The target is a polymerase nucleotidyl transferase domain-containing protein from Chloroflexota, and the sequence here may be just one domain of it. The binder is a nanobody (VHH).

Target sequence: MNPILQKLQSKAIADYCRRWQVVELAVFGSVLRDDFSDESDIDLLLTFDDSAQGTLYEYVLMKEEMEKFLSRDVDLIDRRALQRSKNRIRREDIEQTAKTIFT

Starting nanobody: DVQLQASGGGSVQAGGSLRLSCVASQNIDSFLDMGWYRQVPGSQRERVALIGPKTAVYAGSVEGRFTISRDNAKNSIYLQMNNLKPEDSAVYYCRAVGETEYWGQGTQVTVSS

Modelled complex:
């Protein structure tokens, strides 16, 4: 198992999700493929609890925490924002290939 | 293992200021974030302010009045609390996130009208 995926399955990630009211965390993109490299960003798909009311500043802090934890640049994508995206090809690819890490 | 010591609470009249300090027993660069929560008896702890590597966030009720800061050389974070209101009265707890959550024992803030 690649080391990034191991870190993502740790207790620290369960704690992160509880703190930020995330009910599902999934990974997608290059981390799941053979072209994953030390230069690749980590793409994460987040499903928030219906009661969650994140602000732009909270999103920035969420990103900073995950980047520090993984020692990598990350992209955090809100599943609801993805579902509203007009880019159908990208939306469908992410939804079909994402691997759930935490529920 | 990790210990957080909060201090700086006290009594002040409305409109006054206080500065809280929280000293950690280890290098605070090792934490993912730190922050302050507060609790009134009978209620759940509520988030007041958090500070990460680059960004701070605040509860809406304190934004513009409170400032969180860090001093890595002293393994400390601070909460500067200006223009205090009676509704700011609570026990204030320092928190740090590392392998797990760590909490300080709290410091009482009392704001009189």
């Amino acid at each position: 198992m690649n080391p990034i995926l191991q870190k993502l399955q740790s207790k620290a990630i369960a704690d992160y999700c509880r703190r930020w009211q995330v009910v599902e965390l999934a990974v997608f993109g290059s981390v799941l493929r053979d072209d994953f490299s030390d230069e690749s960003d980590i793409d994460l798909l987040l499903t928030f609890d219906d009661s969650a009311q994140g602000t732009l500043y909270e999103y920035v802090l969420m990103k900073e925490e995950m980047e520090k934890f993984l020692s990598r640049d990350v992209d955090l994508i809100d599943r609801r924002a993805l579902q509203r995206s007009k880019n159908r090809i990208r939306r469908e690819d992410i939804e079909q290939t994402a691997k759930t890490i935490f529920t | 293992d990790v210990q957080l010591q909060a201090s700086g609470g006290g009594s002040v009249q409305a409109g006054g200021s206080l500065r809280l300090s929280c000293v950690a027993s280890q290098n605070i660069d090792s934490f993912l974030d730190m922050g302050w929560y507060r609790q009134v008896p009978g209620s759940q702890r509520e988030r007041v302010a958090l500070i990460g590597p680059k960004t701070a966030v605040y509860a809406g009720s304190v934004e513009g009045r409170f400032t969180i800061s860090r001093d890595n050389a002293k393994n400390s974070i601070y909460l500067q609390m200006n223009n205090l209101k009676p509704e700011d009265s609570a026990v204030y707890y320092c928190r740090a996130v590392g392998e797990t959550e760590y909490w300080g024992q709290g410091t009482q803030v009392t704001v009189s009208s």

The site is helical. It mixes the target's charged R19, E58, E64, E65 and K68 with its hydrophobic or aromatic W20, Y57, V60, L61 and F69. The nanobody's CDR1 loop starts against target E65, K68 and F69, CDR2 lies along target Y57 to E64, and CDR3 sits near target R19. Numbering is sequential along each chain.

Each mutant is compared with the baseline, the best design so far. All structures and binding effects are computed, and none has been tested in the laboratory.

## Mutant 1: P53N and E101W

What happens when the nanobody takes P53N in CDR2 and E101W in CDR3?

Result: The mutant ranks far lower, so the starting design remains the baseline. Binder P53 rests against target E64, while binder E101 only grazes target R19. Losing proline's rigidity or adding a bulky ring could be costly, but the mutant has no reliable modelled placement to show which.

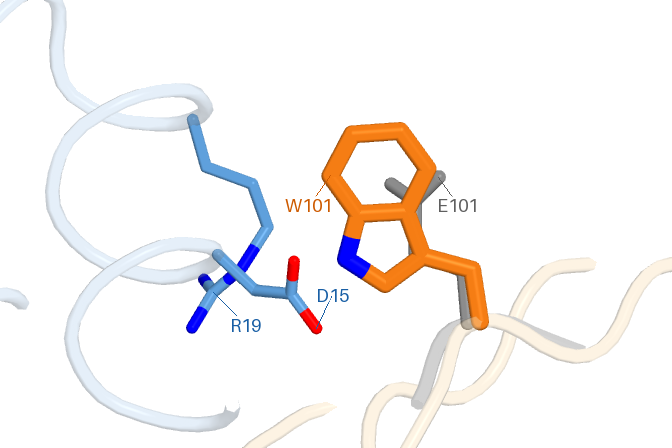
E101W, overlaid on the earlier pose, with the old side chain gray, the new one orange and target D15 and R19 blue. Dashes in these pictures mark polar contacts in a single prediction; the description keeps to bonds found in a majority of the models.

## Mutant 2: D29S and D33S

How does CDR1 respond to trading two aspartates for serines, D29S and D33S?

Result: Computed binding goes up sharply, and both replacements enter the baseline. Binder position 29 keeps its backbone hydrogen bond to target K68. Binder D33 forms a salt bridge with target R19 but also presses against the negative E65, whereas S33 gives up the bridge and hydrogen-bonds to that glutamate. Relief of repulsion is a plausible cause, though the two replacements are not tested separately.

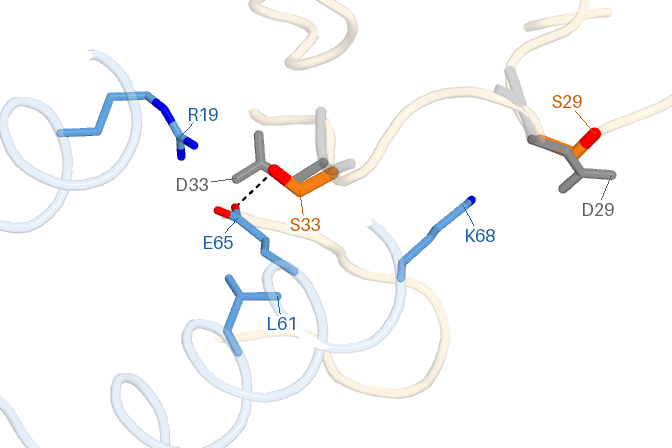
D33S and D29S with target R19, L61, E65 and K68.

## Mutant 3: F31Y and L50V

What follows from adding a hydroxyl in CDR1 with F31Y and shortening a CDR2 side chain with L50V?

Result: The pair comes out far behind in the prediction and is dropped. In the baseline, binder F31 bonds to target K68 through its backbone, and binder L50 leans on target L61. Valine may not reach as far, but the mutant's position is too uncertain to assign a cause.

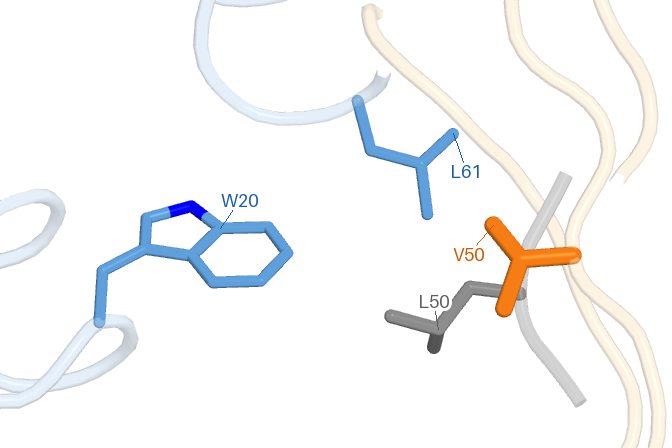
L50V beside target W20 and L61.

## Mutant 4: G52S

What does a small side chain do in CDR2, with G52S alone?

Result: Computed binding goes down steeply, and glycine stays. Binder G52 only brushes target L61 and E64, and the serine mutant cannot be placed with confidence. The loop may need glycine's small size or its unusual backbone freedom.

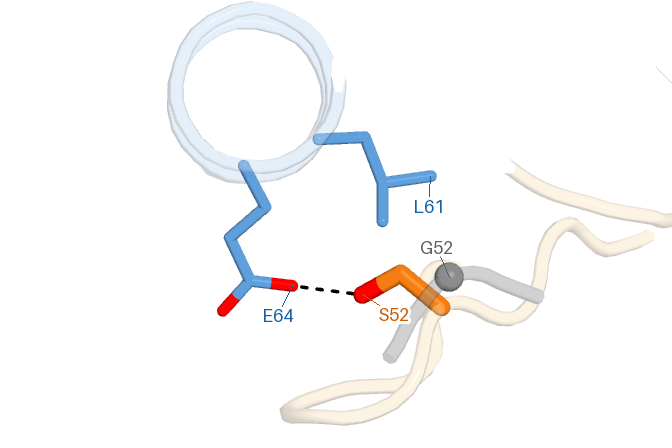
G52S near target L61 and E64.

## Mutant 5: P53D

How does a negative charge fare in CDR2, introduced by P53D?

Result: This mutant ranks far higher and becomes the baseline. Proline simply lies against target E64 and K68. Aspartate keeps the K68 contact, adds a salt bridge to it, and makes a backbone hydrogen bond to E64. The gain probably reflects the charge pairing, perhaps helped by a backbone NH that proline lacks.

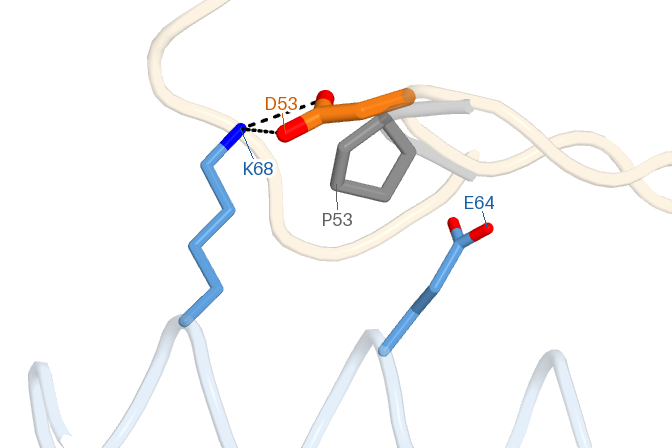
P53D with target E64 and K68.

## Mutant 6: S33T and E101K

What if CDR1 gains a methyl group through S33T while E101K reverses a CDR3 charge?

Result: The prediction puts this mutant far behind, and neither replacement is kept. Binder T33 still hydrogen-bonds to target E65 and now touches W20 and L61, but binder K101 loses the glutamate's contact with target R19. The nanobody shifts, and CDR1 loses its backbone bonds to target K68. The added packing apparently fails to offset these losses.

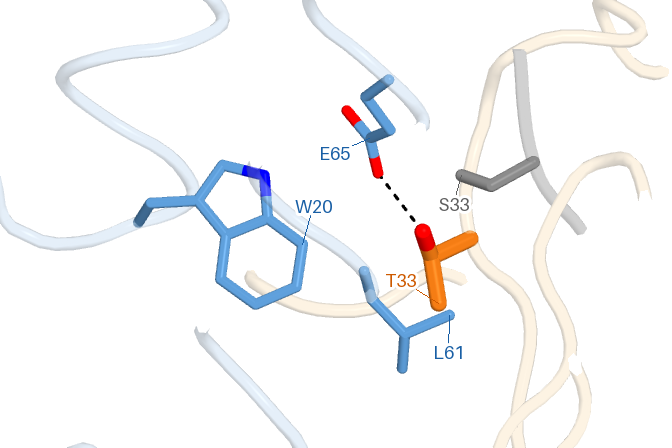
S33T among target W20, L61 and E65.

## Mutant 7: S29Y

Does a large aromatic side chain in CDR1, S29Y, make a difference?

Result: Computed binding is essentially unchanged, and the baseline keeps serine. Both residues hold target K68 by a backbone hydrogen bond, which may explain why the side chain matters little.

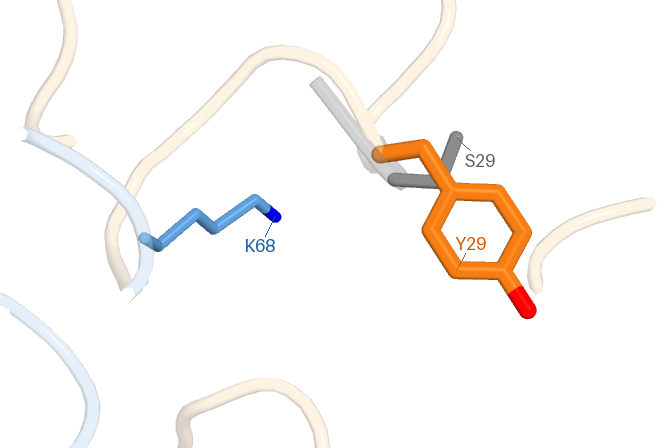
S29Y next to target K68.

## Mutant 8: G52N and V57L

How does CDR2 handle two enlargements, G52N and V57L?

Result: The mutant ranks lower and is set aside. Binder L57 covers target Y57, E58 and L61, as valine does. Binder N52 gains a hydrogen bond to target E64, but binder D53 loses its backbone bond there and binder S33 separates from target E65. The new bond seems to come at the expense of existing ones.

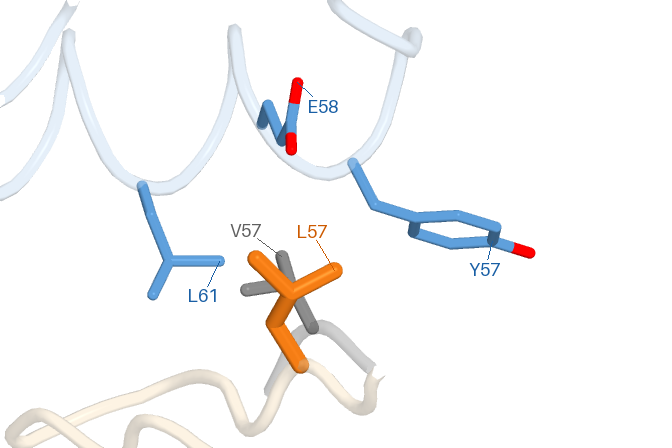
Binder V57L against target Y57, E58 and L61.

## Mutant 9: S33D and D53N

What happens when S33D and D53N move a negative charge from CDR2 to CDR1?

Result: Computed binding falls a long way, leaving the baseline as it is. No dependable pose emerges. The likely costs are an acid returning beside target E65, where binder S33 makes a hydrogen bond, and the loss of binder D53's salt bridge to target K68.

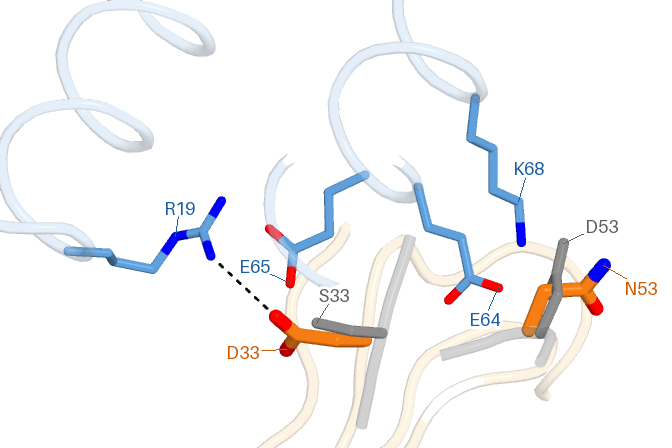
S33D and D53N with target R19, E64, E65 and K68.

## Mutant 10: D53Y and A56V

Where do the bulkier CDR2 residues of D53Y and A56V leave the design?

Result: It comes out behind in the prediction, so both are discarded. Binder Y53 keeps the backbone bond to target E64 but loses the salt bridge and packing with K68, the likelier source of the decline. Binder position 56 only skims target Y57 as either alanine or valine.

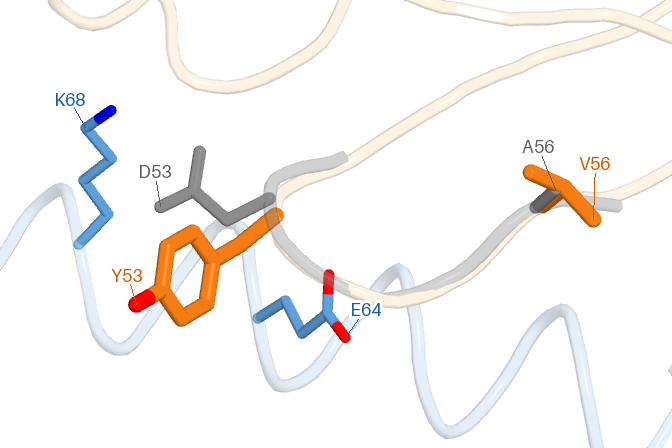
D53Y and A56V with target E64 and K68.

## Mutant 11: D53F

What does phenylalanine do at the same CDR2 position, with D53F alone?

Result: Computed binding goes down, and aspartate is retained. The backbone bond to target E64 survives, but this position's contacts with target K68 vanish, as does binder F31's backbone bond to that lysine. This suggests that aspartate's side chain contributes beyond the backbone bond.

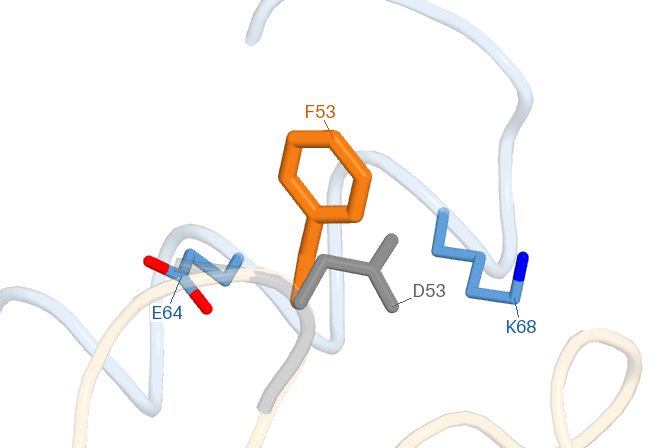
D53F beside target E64 and K68.

## Mutant 12: L32Y and A56T

How do L32Y in CDR1 and A56T in CDR2, each adding size and a hydroxyl, compare with the baseline?

Result: Together they rank far lower and are not carried forward. Binder Y32 meets target E65, K68 and F69 just as leucine does, and binder position 56 still hardly reaches target Y57. The contacts do not explain the drop.

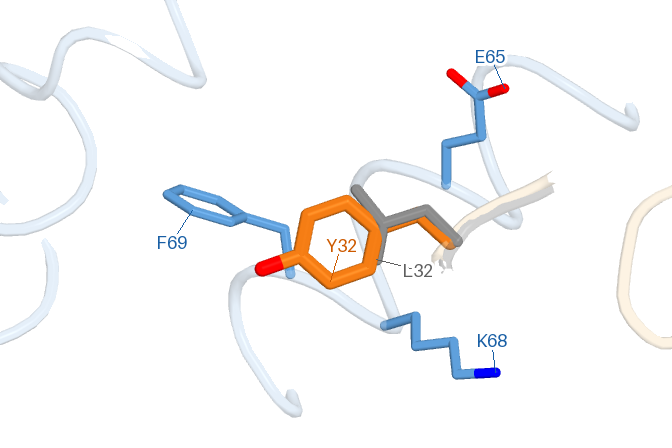
L32Y against target E65, K68 and F69.

## Mutant 13: Y58L and R95L

What comes of placing leucines in CDR2 and CDR3, through Y58L and R95L?

Result: The mutant comes out ahead in the prediction and is the new baseline. Binder R95 holds a positive charge near target R19, while the neutral leucine makes only slight contact. Binder position 58 has no consistent target partner before or after. Elsewhere, binder R47 and L50 gain packing on target W20 and R19 respectively, although binder E101 loses its packing on R19 and binder D53 now lies near the like charge of target E64. Removing repulsion at position 95 is a reasonable explanation, but Y58L may also contribute.

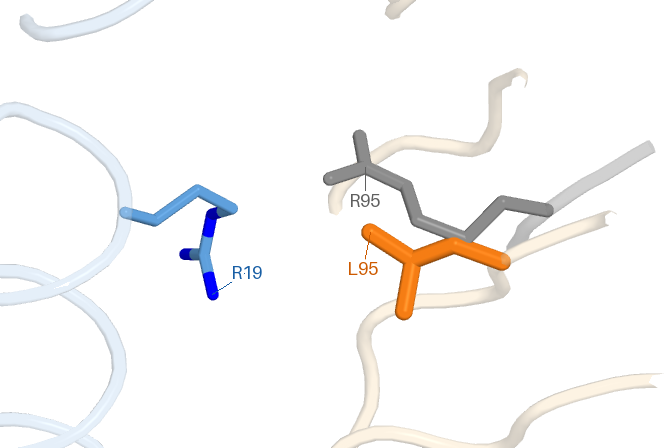
R95L near target R19.

## Mutant 14: S29A and G52R

What is the effect of S29A in CDR1 with G52R, which puts a positive charge in CDR2?

Result: Computed binding drops heavily, and the baseline stands. Unlike glycine, binder R52 presses on target L61 and forms a salt bridge with E64. However, the nanobody moves, and CDR1 loses its backbone bonds to target K68, its hydrogen bond to E65 and its packing on F69. Making room for arginine may pull that loop out of place.

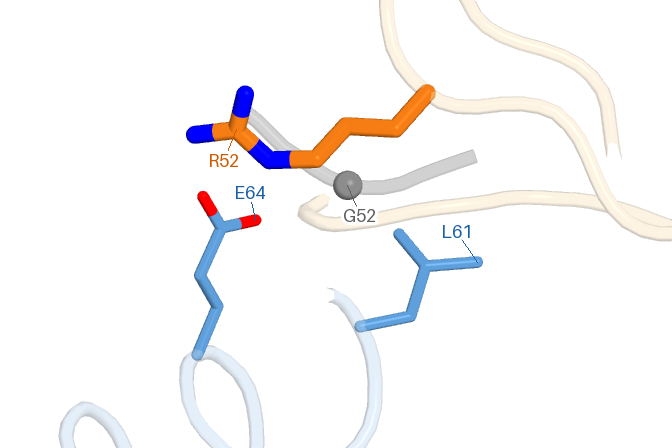
G52R with target L61 and E64.

## Mutant 15: G52R and D53T

How does G52R fare when paired with its CDR2 neighbor D53T?

Result: This combination ranks far lower and is also dropped. Its binding position is unresolved, so the explanation is tentative: arginine may crowd the space at binder G52, while threonine cannot reproduce binder D53's salt bridge to target K68.

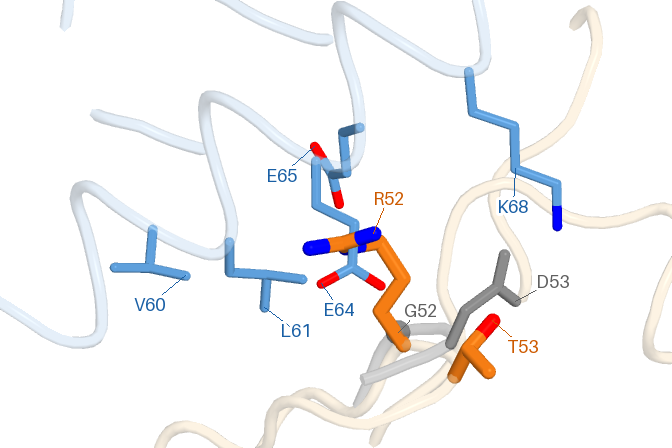
G52R and D53T, overlaid on the earlier pose, with target V60, L61, E64, E65 and K68.

## Mutant 16: S33H and T55I

What happens when S33H in CDR1 and T55I in CDR2 replace two hydroxyl-bearing side chains?

Result: The mutant falls far behind in the prediction, and the baseline is unchanged. Binder H33 touches target E65 without serine's hydrogen bond. Binder I55 extends its packing to target Y57 but loses threonine's side-chain and backbone bonds to E64. CDR1's backbone also lets go of target K68. Extra hydrophobic contact appears a poor substitute for these polar bonds.

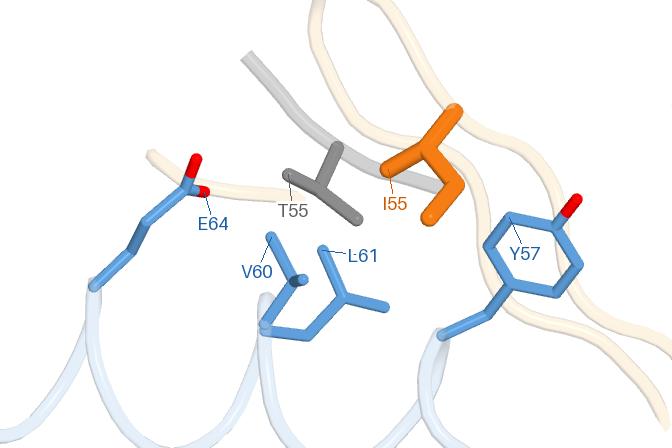
T55I among target Y57, V60, L61 and E64.

## What the predictions favor

The best design is mutant 13, which carries D29S, D33S, P53D, Y58L and R95L. It ranks far higher than the start, and its interface is predicted with confidence.

Final nanobody: DVQLQASGGGSVQAGGSLRLSCVASQNISSFLSMGWYRQVPGSQRERVALIGDKTAVLAGSVEGRFTISRDNAKNSIYLQMNNLKPEDSAVYYCLAVGETEYWGQGTQVTVSS

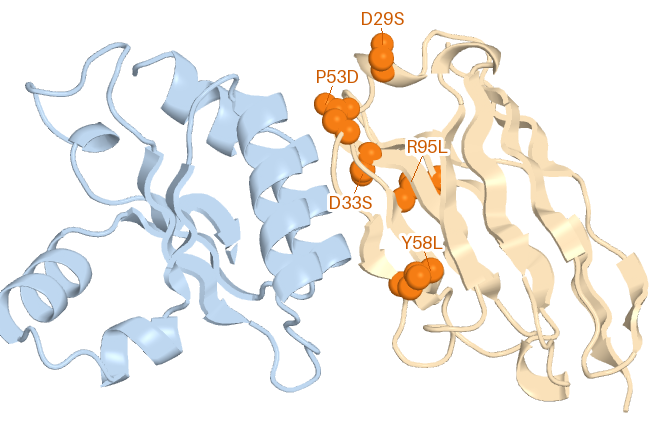
The final complex, with the target pale blue, the binder pale orange and the side chains that differ from the start as orange spheres.

In CDR1, the predictions favor backbone bonds from binder positions 29 and 31 to target K68, with serine or tyrosine about equally acceptable at 29. Binder L32 supplies packing on target E65, K68 and F69, and a small, neutral serine at binder position 33 suits E65.

In CDR2, they favor glycine at binder position 52 and aspartate at 53 to pair with target K68, both supported by single replacements. Binder T55 hydrogen-bonds to target E64, while the hydrophobic binder L50 and V57 cover target W20 and the Y57–L61 patch. Around these loops, the binder's framework R47 pairs with target E58, and binder E101 with target R19, near a neutral residue at binder position 95.

The predictions argue against enlarging binder G52 or putting an aromatic ring at position 53. Less directly, since the evidence comes from paired replacements, they disfavor an acid at binder position 33, a positive charge at 95, and any new contact gained at the cost of CDR1's hold on target E65 and K68.